The binder covered a strongly basic surface of a bacterial DUF3253 domain-containing protein, where helices, loops and part of a strand presented arginines and lysines among a few nonpolar side chains.

Target sequence: MRLMKQDNDEIEKEEDPVILYIMNAVERGASVHPRDIAIEIADDRAKENSPKDAWRKYLIAVKQQAKNLARQGRISILRRGVPIDPNKMKGLVKLSLPVEGAPTGRRENDDEEA

Starting design, a helical minibinder of 73 residues: DEEEEELPENEEDLEQYGGVSDELRNYYYSLTDYLEFLYVQYRNNPRARRWLRRRIRRTFREIRRVRRRARNQ

This is the structural model for those sequences.
Amino acid sequence: MRLMKQDNDEIEKEEDPVILYIMNAVERGASVHPRDIAIEIADDRAKENSPKDAWRKYLIAVKQQAKNLARQGRISILRRGVPIDPNKMKGLVKLSLPVEGAPTGRRENDDEEA
Amino acid sequence: DEEEEELPENEEDLEQYGGVSDELRNYYYSLTDYLEFLYVQYRNNPRARRWLRRRIRRTFREIRRVRRRARNQ
Repeated sequence: MRLMKQDNDEIEKEEDPVILYIMNAVERGASVHPRDIAIEIADDRAKENSPKDAWRKYLIAVKQQAKNLARQGRISILRRGVPIDPNKMKGLVKLSLPVEGAPTGRRENDDEEA
Repeated sequence: DEEEEELPENEEDLEQYGGVSDELRNYYYSLTDYLEFLYVQYRNNPRARRWLRRRIRRTFREIRRVRRRARNQ
């Protein structure tokens, strides 16, 4: 009875701050590295003794939200300038505003991985 | 019509090698950005493909050197 892990995980009412950082970054230009977005987040949250690699913990969140946004069609994930399937994201990629015809990879039954 | 040079996978986290200076890390990512620029030019400029392939190979080789230096620090 104390376990009330009720599913209020429909956090759609307001966007994750990471999403806002991603959307602001892609709107500034052609494309942006997830690392640069993670650095922006880390810089905004930095304390006087924050380590120089503090951005790394945000990089994971940025990549995860980038996949979600690309599946929704709100951004595109580019490899070497070519849009790629967000479910097959690997290697160095950049994020951009949506490119027409980019794969979204929207599949409901592909969650058995993570 | 054969182009198979692949960008190394999972190179985004050079920090896994520890002790990597900001200067070396920033140089590494400048090289990977330049490599992506070259691939875009390669696709858009068929008449320059021979020259661009040479530059792509040289850039990729330099990326490998930087990675080796980062590993040895």

Every structure and every effect on binding described here was computed, and none was measured. The starting design, which could not be placed reliably on the target, was the first template, meaning the best design so far and the one to which each round's substitutions were applied.

## Round 1

E9->Q/E12->K/D13->M/R25->E was computed to be unfavorable. Neither design had a dependable placement, so contacts could not explain the result. Removing acids from the binder's first helix may have weakened its attraction to a basic surface.

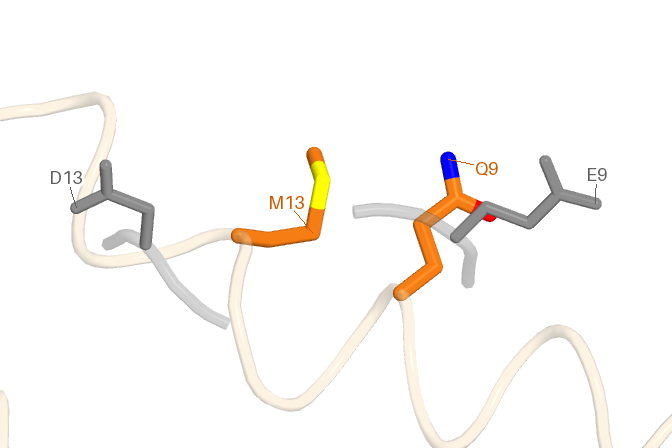
D13->M and E9->Q, with the old binder laid onto the new pose, old side chains in gray and new in orange; target residues, blue elsewhere, were too distant to draw. The close-ups each come from a single predicted structure, whose polar contacts are dashed; the text follows the consensus of the predictions, so the two can differ.

## Round 2

Predicted affinity decreased with E6->M/N10->T/D22->W/R43->W. Large nonpolar side chains replaced charges on the first and second helices, but the binder still found no definite position from which a cause could be read.

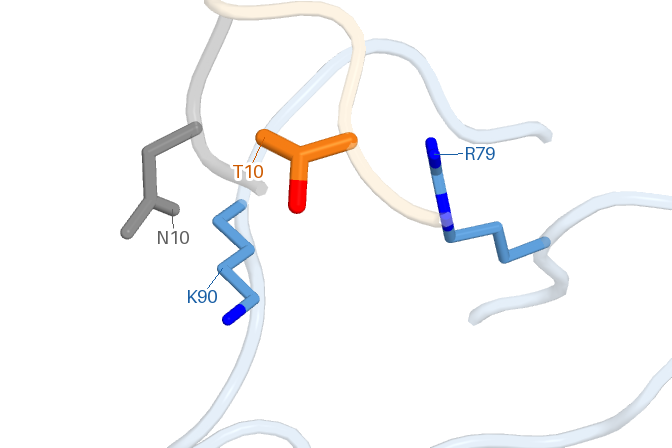
N10->T near target R79 and K90, with the old binder superimposed on the new pose.

## Round 3

E6->Q/P8->F/V40->Q/R55->Q came out behind in the prediction. The substitutions touched all three helices and left the docking uncertain, so none could be singled out.

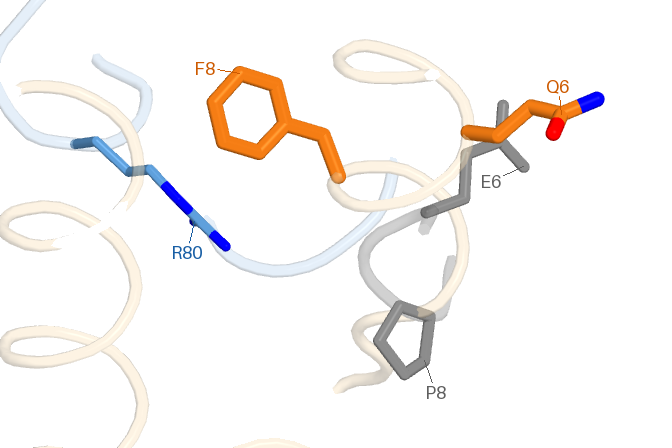
P8->F and E6->Q near target R80, with the old binder laid onto the new pose.

## Round 4

D22->E/V40->I left predicted affinity about the same. Each substitution added a carbon to a second-helix side chain while preserving its character. The binding mode stayed unresolved, and the starting design remained the template.

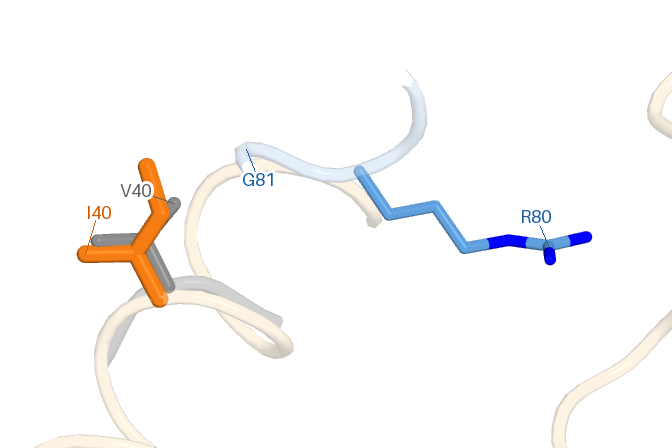
V40->I beside target R80 and G81.

## Round 5

The combination L7->V/N10->F/E15->R/E36->T was computed to be unfavorable. It made the binder less negative, which could be a drawback against this target, but there was no trustworthy complex in which to check that idea.

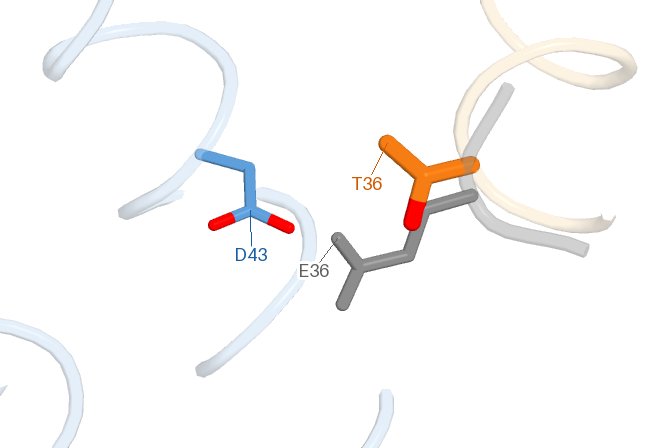
E36->T and target D43, with the old binder superimposed on the new pose.

## Round 6

With D22->E/T32->V, predicted affinity increased, and the variant became the template. The binder now took a defined position, with V32 on its second helix resting against target L92. Binder E22 made no lasting contact.

Valine has nearly the shape of threonine, with a methyl in place of the hydroxyl, and so suits a leucine neighbor. Since D22->E had also appeared in the neutral round 4, V32 was the likelier cause, although it was not tested alone.

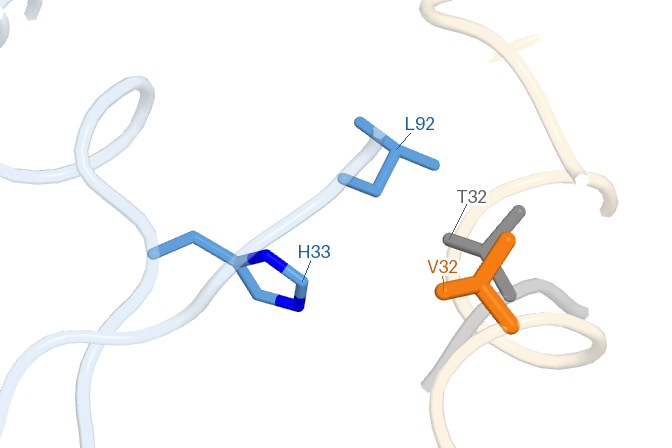
T32->V with target H33 and L92.

## Round 7

N10->I/Q16->M/R25->S/E36->D came out behind the template in the prediction, and its placement became uncertain. In the template, binder N10 had hydrogen-bonded to target R79, and Q16 had grazed target R56. Binder R25 had lain against target R35 despite their like charges. Binder E36 had packed against target R80 and K94, forming a salt bridge with that lysine and a hydrogen bond to the target's G81 backbone.

Isoleucine could not keep the side-chain hydrogen bond, and serine offered little packing surface. Either loss might have contributed.

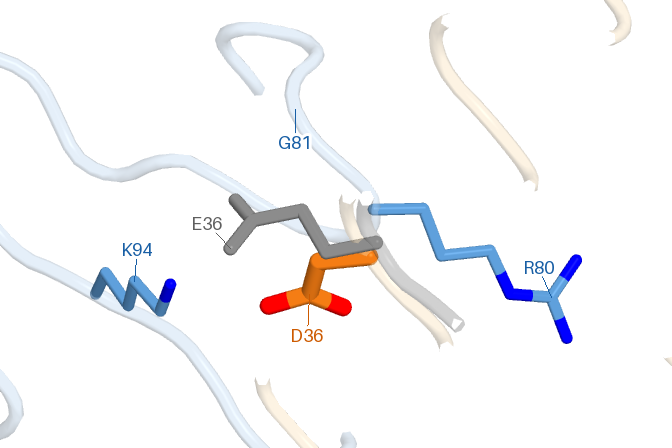
E36->D among target R80, G81 and K94.

## Round 8

P8->A/E36->D/F60->I/R67->F was computed to be strongly favorable and was carried forward. The binder shifted on the target. On its first helix, A8 packed against target K90, where proline had only brushed target R80. The shorter D36 formed a salt bridge with target R80 in place of the glutamate's bridge to target K94. Positions 60 and 67, on the third helix, had no persistent contact before or after.

Elsewhere, binder E4 gained salt bridges to target R79 and R80, and E9 exchanged a backbone hydrogen bond with target R80 for a bridge to target K90. Binder N10 and D13 let go of target R79 and L92, respectively. Better charge pairing in the new pose plausibly explained the gain. E36->D had also been in the losing round 7, so it could not simply take the credit.

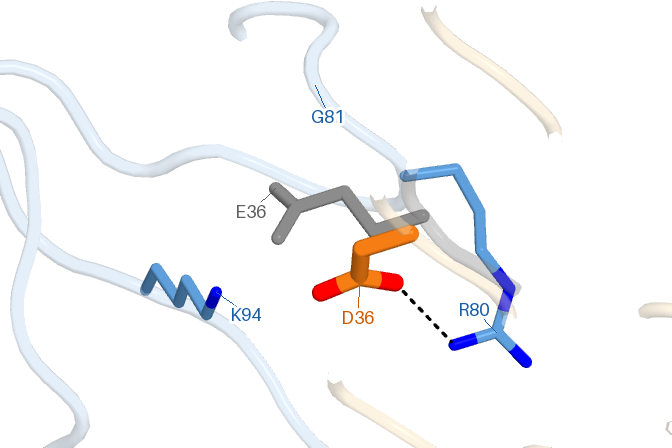
E36->D with target R80, G81 and K94.

## Round 9

Predicted affinity decreased sharply with G18->D/D36->W, and the binder no longer docked convincingly. Tryptophan removed the charge that had paired with target R80 and put a bulky ring in its place. Binder G18, in a loop, had only skimmed target R56, but replacing glycine could also have restricted the backbone.

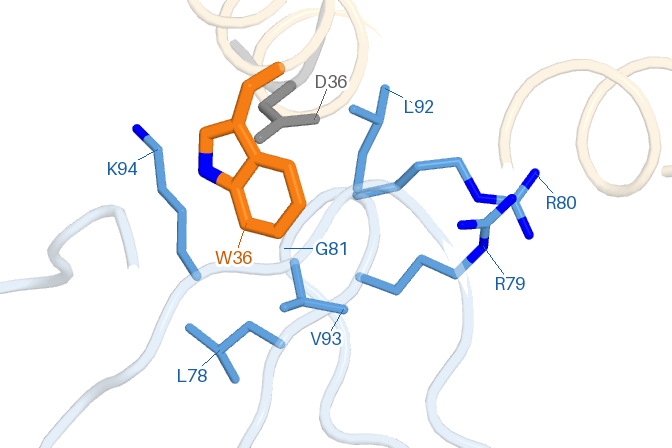
D36->W surrounded by target residues including R79, R80, G81, L92 and K94.

## Round 10

E4->L/A8->F/E12->D/E22->D came out far behind in the prediction, with no reliable placement. Leucine could not reproduce the salt bridges from binder E4 to target R79 and R80, and phenylalanine may have been too large for alanine's spot against target K90.

Binder E12 had packed against target K90 and G91 and hydrogen-bonded to the glycine's backbone. In this template, binder E22 had a salt bridge to target R35 and a hydrogen bond to target W55. Aspartate kept the charge at both positions but perhaps lacked the reach.

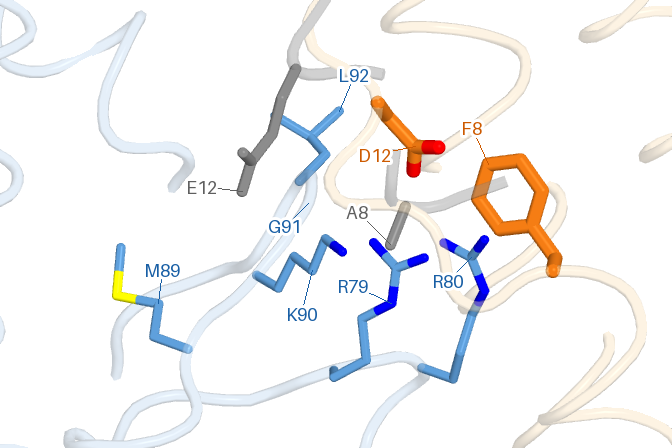
A8->F and E12->D near target R79, R80 and M89 through L92, with the variant laid onto the template's pose.

## Round 11

E12->K/E22->S was computed to be unfavorable. Neither new side chain held on to the target. The bridge from binder E9 to target K90 also disappeared, as did the packing of binder L35 against target R80. Lysine was probably repelled near target K90, while serine had neither the length nor the charge to pair with target R35.

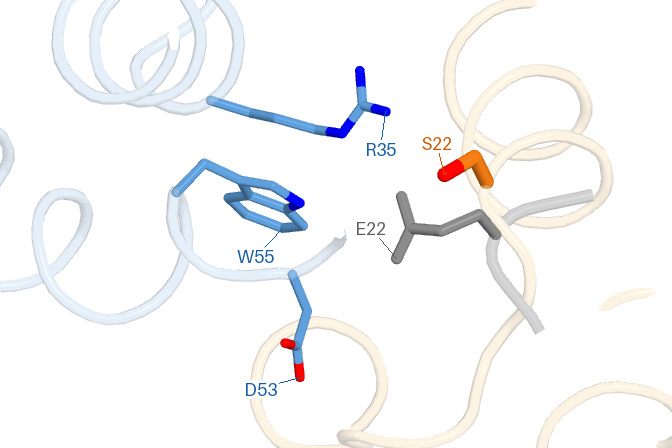
E22->S with target R35, D53 and W55.

## Round 12

For E22->D/L35->A, predicted affinity decreased. Binder D22 paired with target K52, abandoning target R35 and W55, and the small A35 lost leucine's contact with target R80. Binder D33 gained packing against target H33, but binder Y28 and Y29 came away from target L92 and H33, respectively. The replacement salt bridge apparently did not make up for a looser second helix.

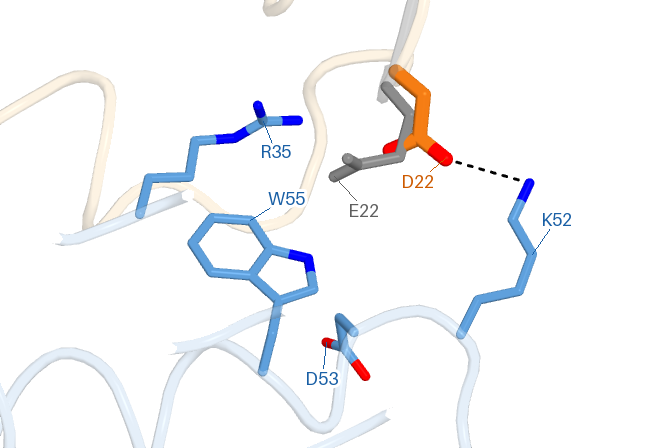
E22->D among target R35, K52, D53 and W55.

## Round 13

E12->L/D33->A was computed to be strongly unfavorable, and the complex lost its defined arrangement. Binder D33, on the second helix, had hydrogen-bonded to target H33 and formed a salt bridge with target K94. Alanine could do neither, and leucine could not replace the bond from binder E12 to the target's G91 backbone. Losing these polar anchors was the likely cause, though their shares could not be separated.

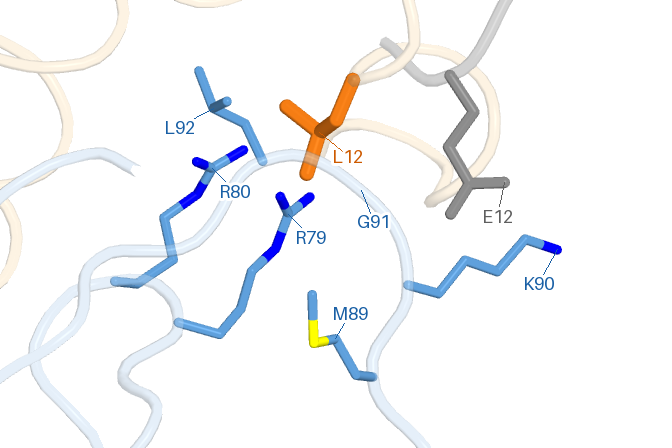
E12->L near target R79, R80 and M89 through L92, with the variant superimposed on the template's pose.

## Round 14

N26->D/V40->I came out far ahead in the prediction and became the template. On the second helix, D26 turned asparagine's hydrogen bond with target R35 into a salt bridge, adding charge with little change of shape. I40 packed against target G81, whereas valine had only just reached target R80 and G81. Glycine leaves its backbone exposed, which may suit a longer nonpolar neighbor. Binder E15 also gained contact with target L92 as binder Y28 lost it.

V40->I had been part of the neutral round 4, but that binder lacked a settled pose, so either substitution could have mattered here.

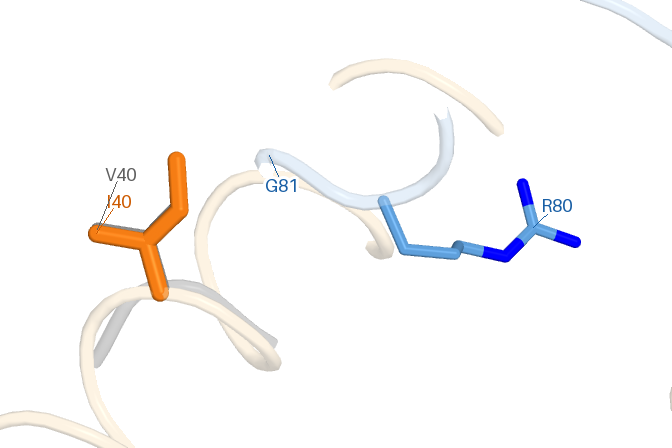
V40->I next to target R80 and G81.

## Round 15

Predicted affinity increased with N10->D/N44->R/R55->Q/N72->Q, and all four substitutions were kept. None of these positions, spread across the three helices, engaged the target consistently before or after, so the contacts did not explain the gain. An indirect effect on charge distribution or helix stability was possible.

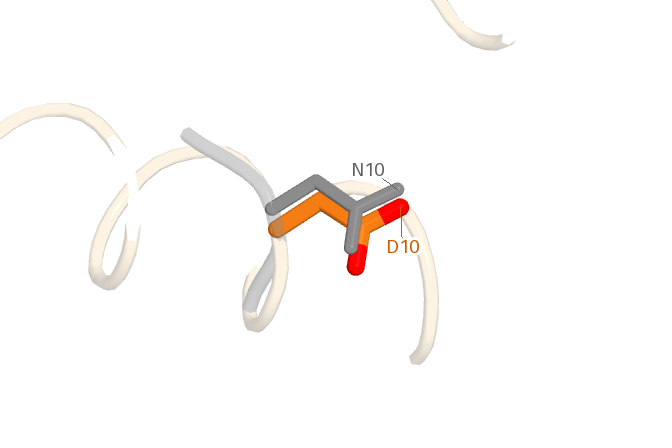
N10->D, with no target residue near enough to draw.

## Round 16

E22->D/R25->Y brought a large decrease in predicted affinity. Binder E22 had bridged to target R35, hydrogen-bonded to target W55 and packed along target K52, D53 and W55. Aspartate maintained none of this. Y25 still lay against target W55 but lost arginine's packing against target R35. Binder E9 gained packing against target K90, while E5 lost its bridge to that lysine and Q16 its backbone hydrogen bond to target R56.

Tyrosine removed a positive charge close to target R35 and R56, but any relief was apparently outweighed by the lost contacts.

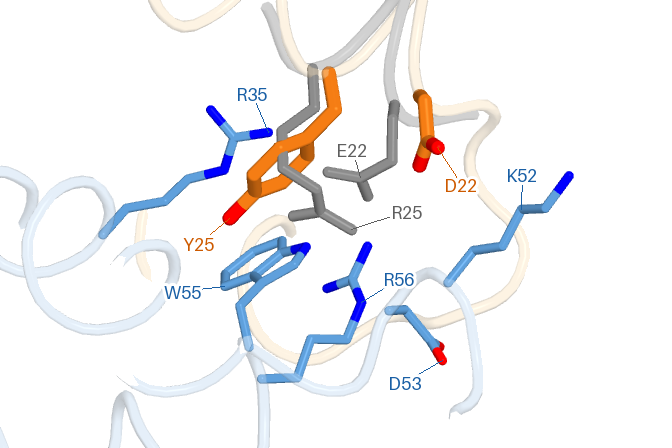
R25->Y and E22->D with target R35, K52, D53, W55 and R56.

## Round 17

A8->L/E22->D/D36->E/I40->Q came out far behind in the prediction. Binder L8 reached target R79 as well as K90, and E36 spread across target R80, G81 and K94, moving its salt bridge from the arginine to the lysine. Binder D22 and Q40 kept no stable contact. Also lost were the bridge from binder E5 to target K90, the packing of E15 against target L92, and the hydrogen bond from R43 to the target's R80 backbone. The extra packing seemed a poor exchange for losses along both helices.

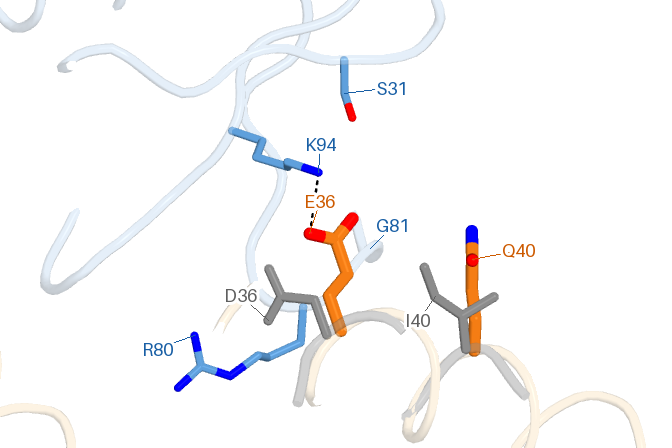
D36->E and I40->Q with target S31, R80, G81 and K94.

## What the predictions favored

The best design was the template from round 15, which had a confidently modelled interface and a predicted affinity far above that of the start.

Final sequence: DEEEEELAEDEEDLEQYGGVSEELRDYYYSLVDYLDFLYIQYRRNPRARRWLRRQIRRTIREIRRVFRRARQQ

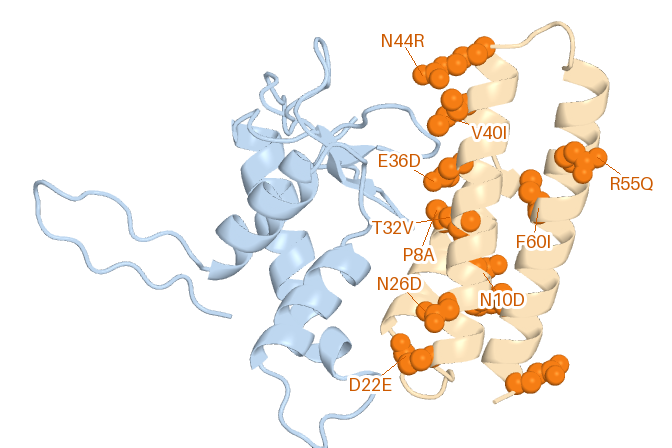
The final complex, with the target in pale blue, the binder in pale orange and side chains that differ from the start as orange spheres.

The predictions favored two acidic binder helices laid across the basic surface. On the first, E4 and E11 paired with target R79 and R80, E5 and E9 with target K90, and E15 with target K63, while E12 bonded to the target's G91 backbone. On the second, E22 and D26 paired with target R35, D33 with target K94, and D36 with target R80. Length appeared to matter alongside charge, with the best designs carrying glutamate at binder position 22 and aspartate at 36.

Between the charges, the favored packing came from a small A8 against target K90, V32 and the tyrosines Y28 and Y29 against target L92, L35 and Y39 along target R80, and I40 against target G81.

The predictions disfavored variants that removed the binder's acids at 4, 12, 22, 33 or 36, shortened E22 or L35, placed bulky residues at 8 or 36, or put glutamine at 40. Because substitutions always came in groups, each single-position preference remained an inference.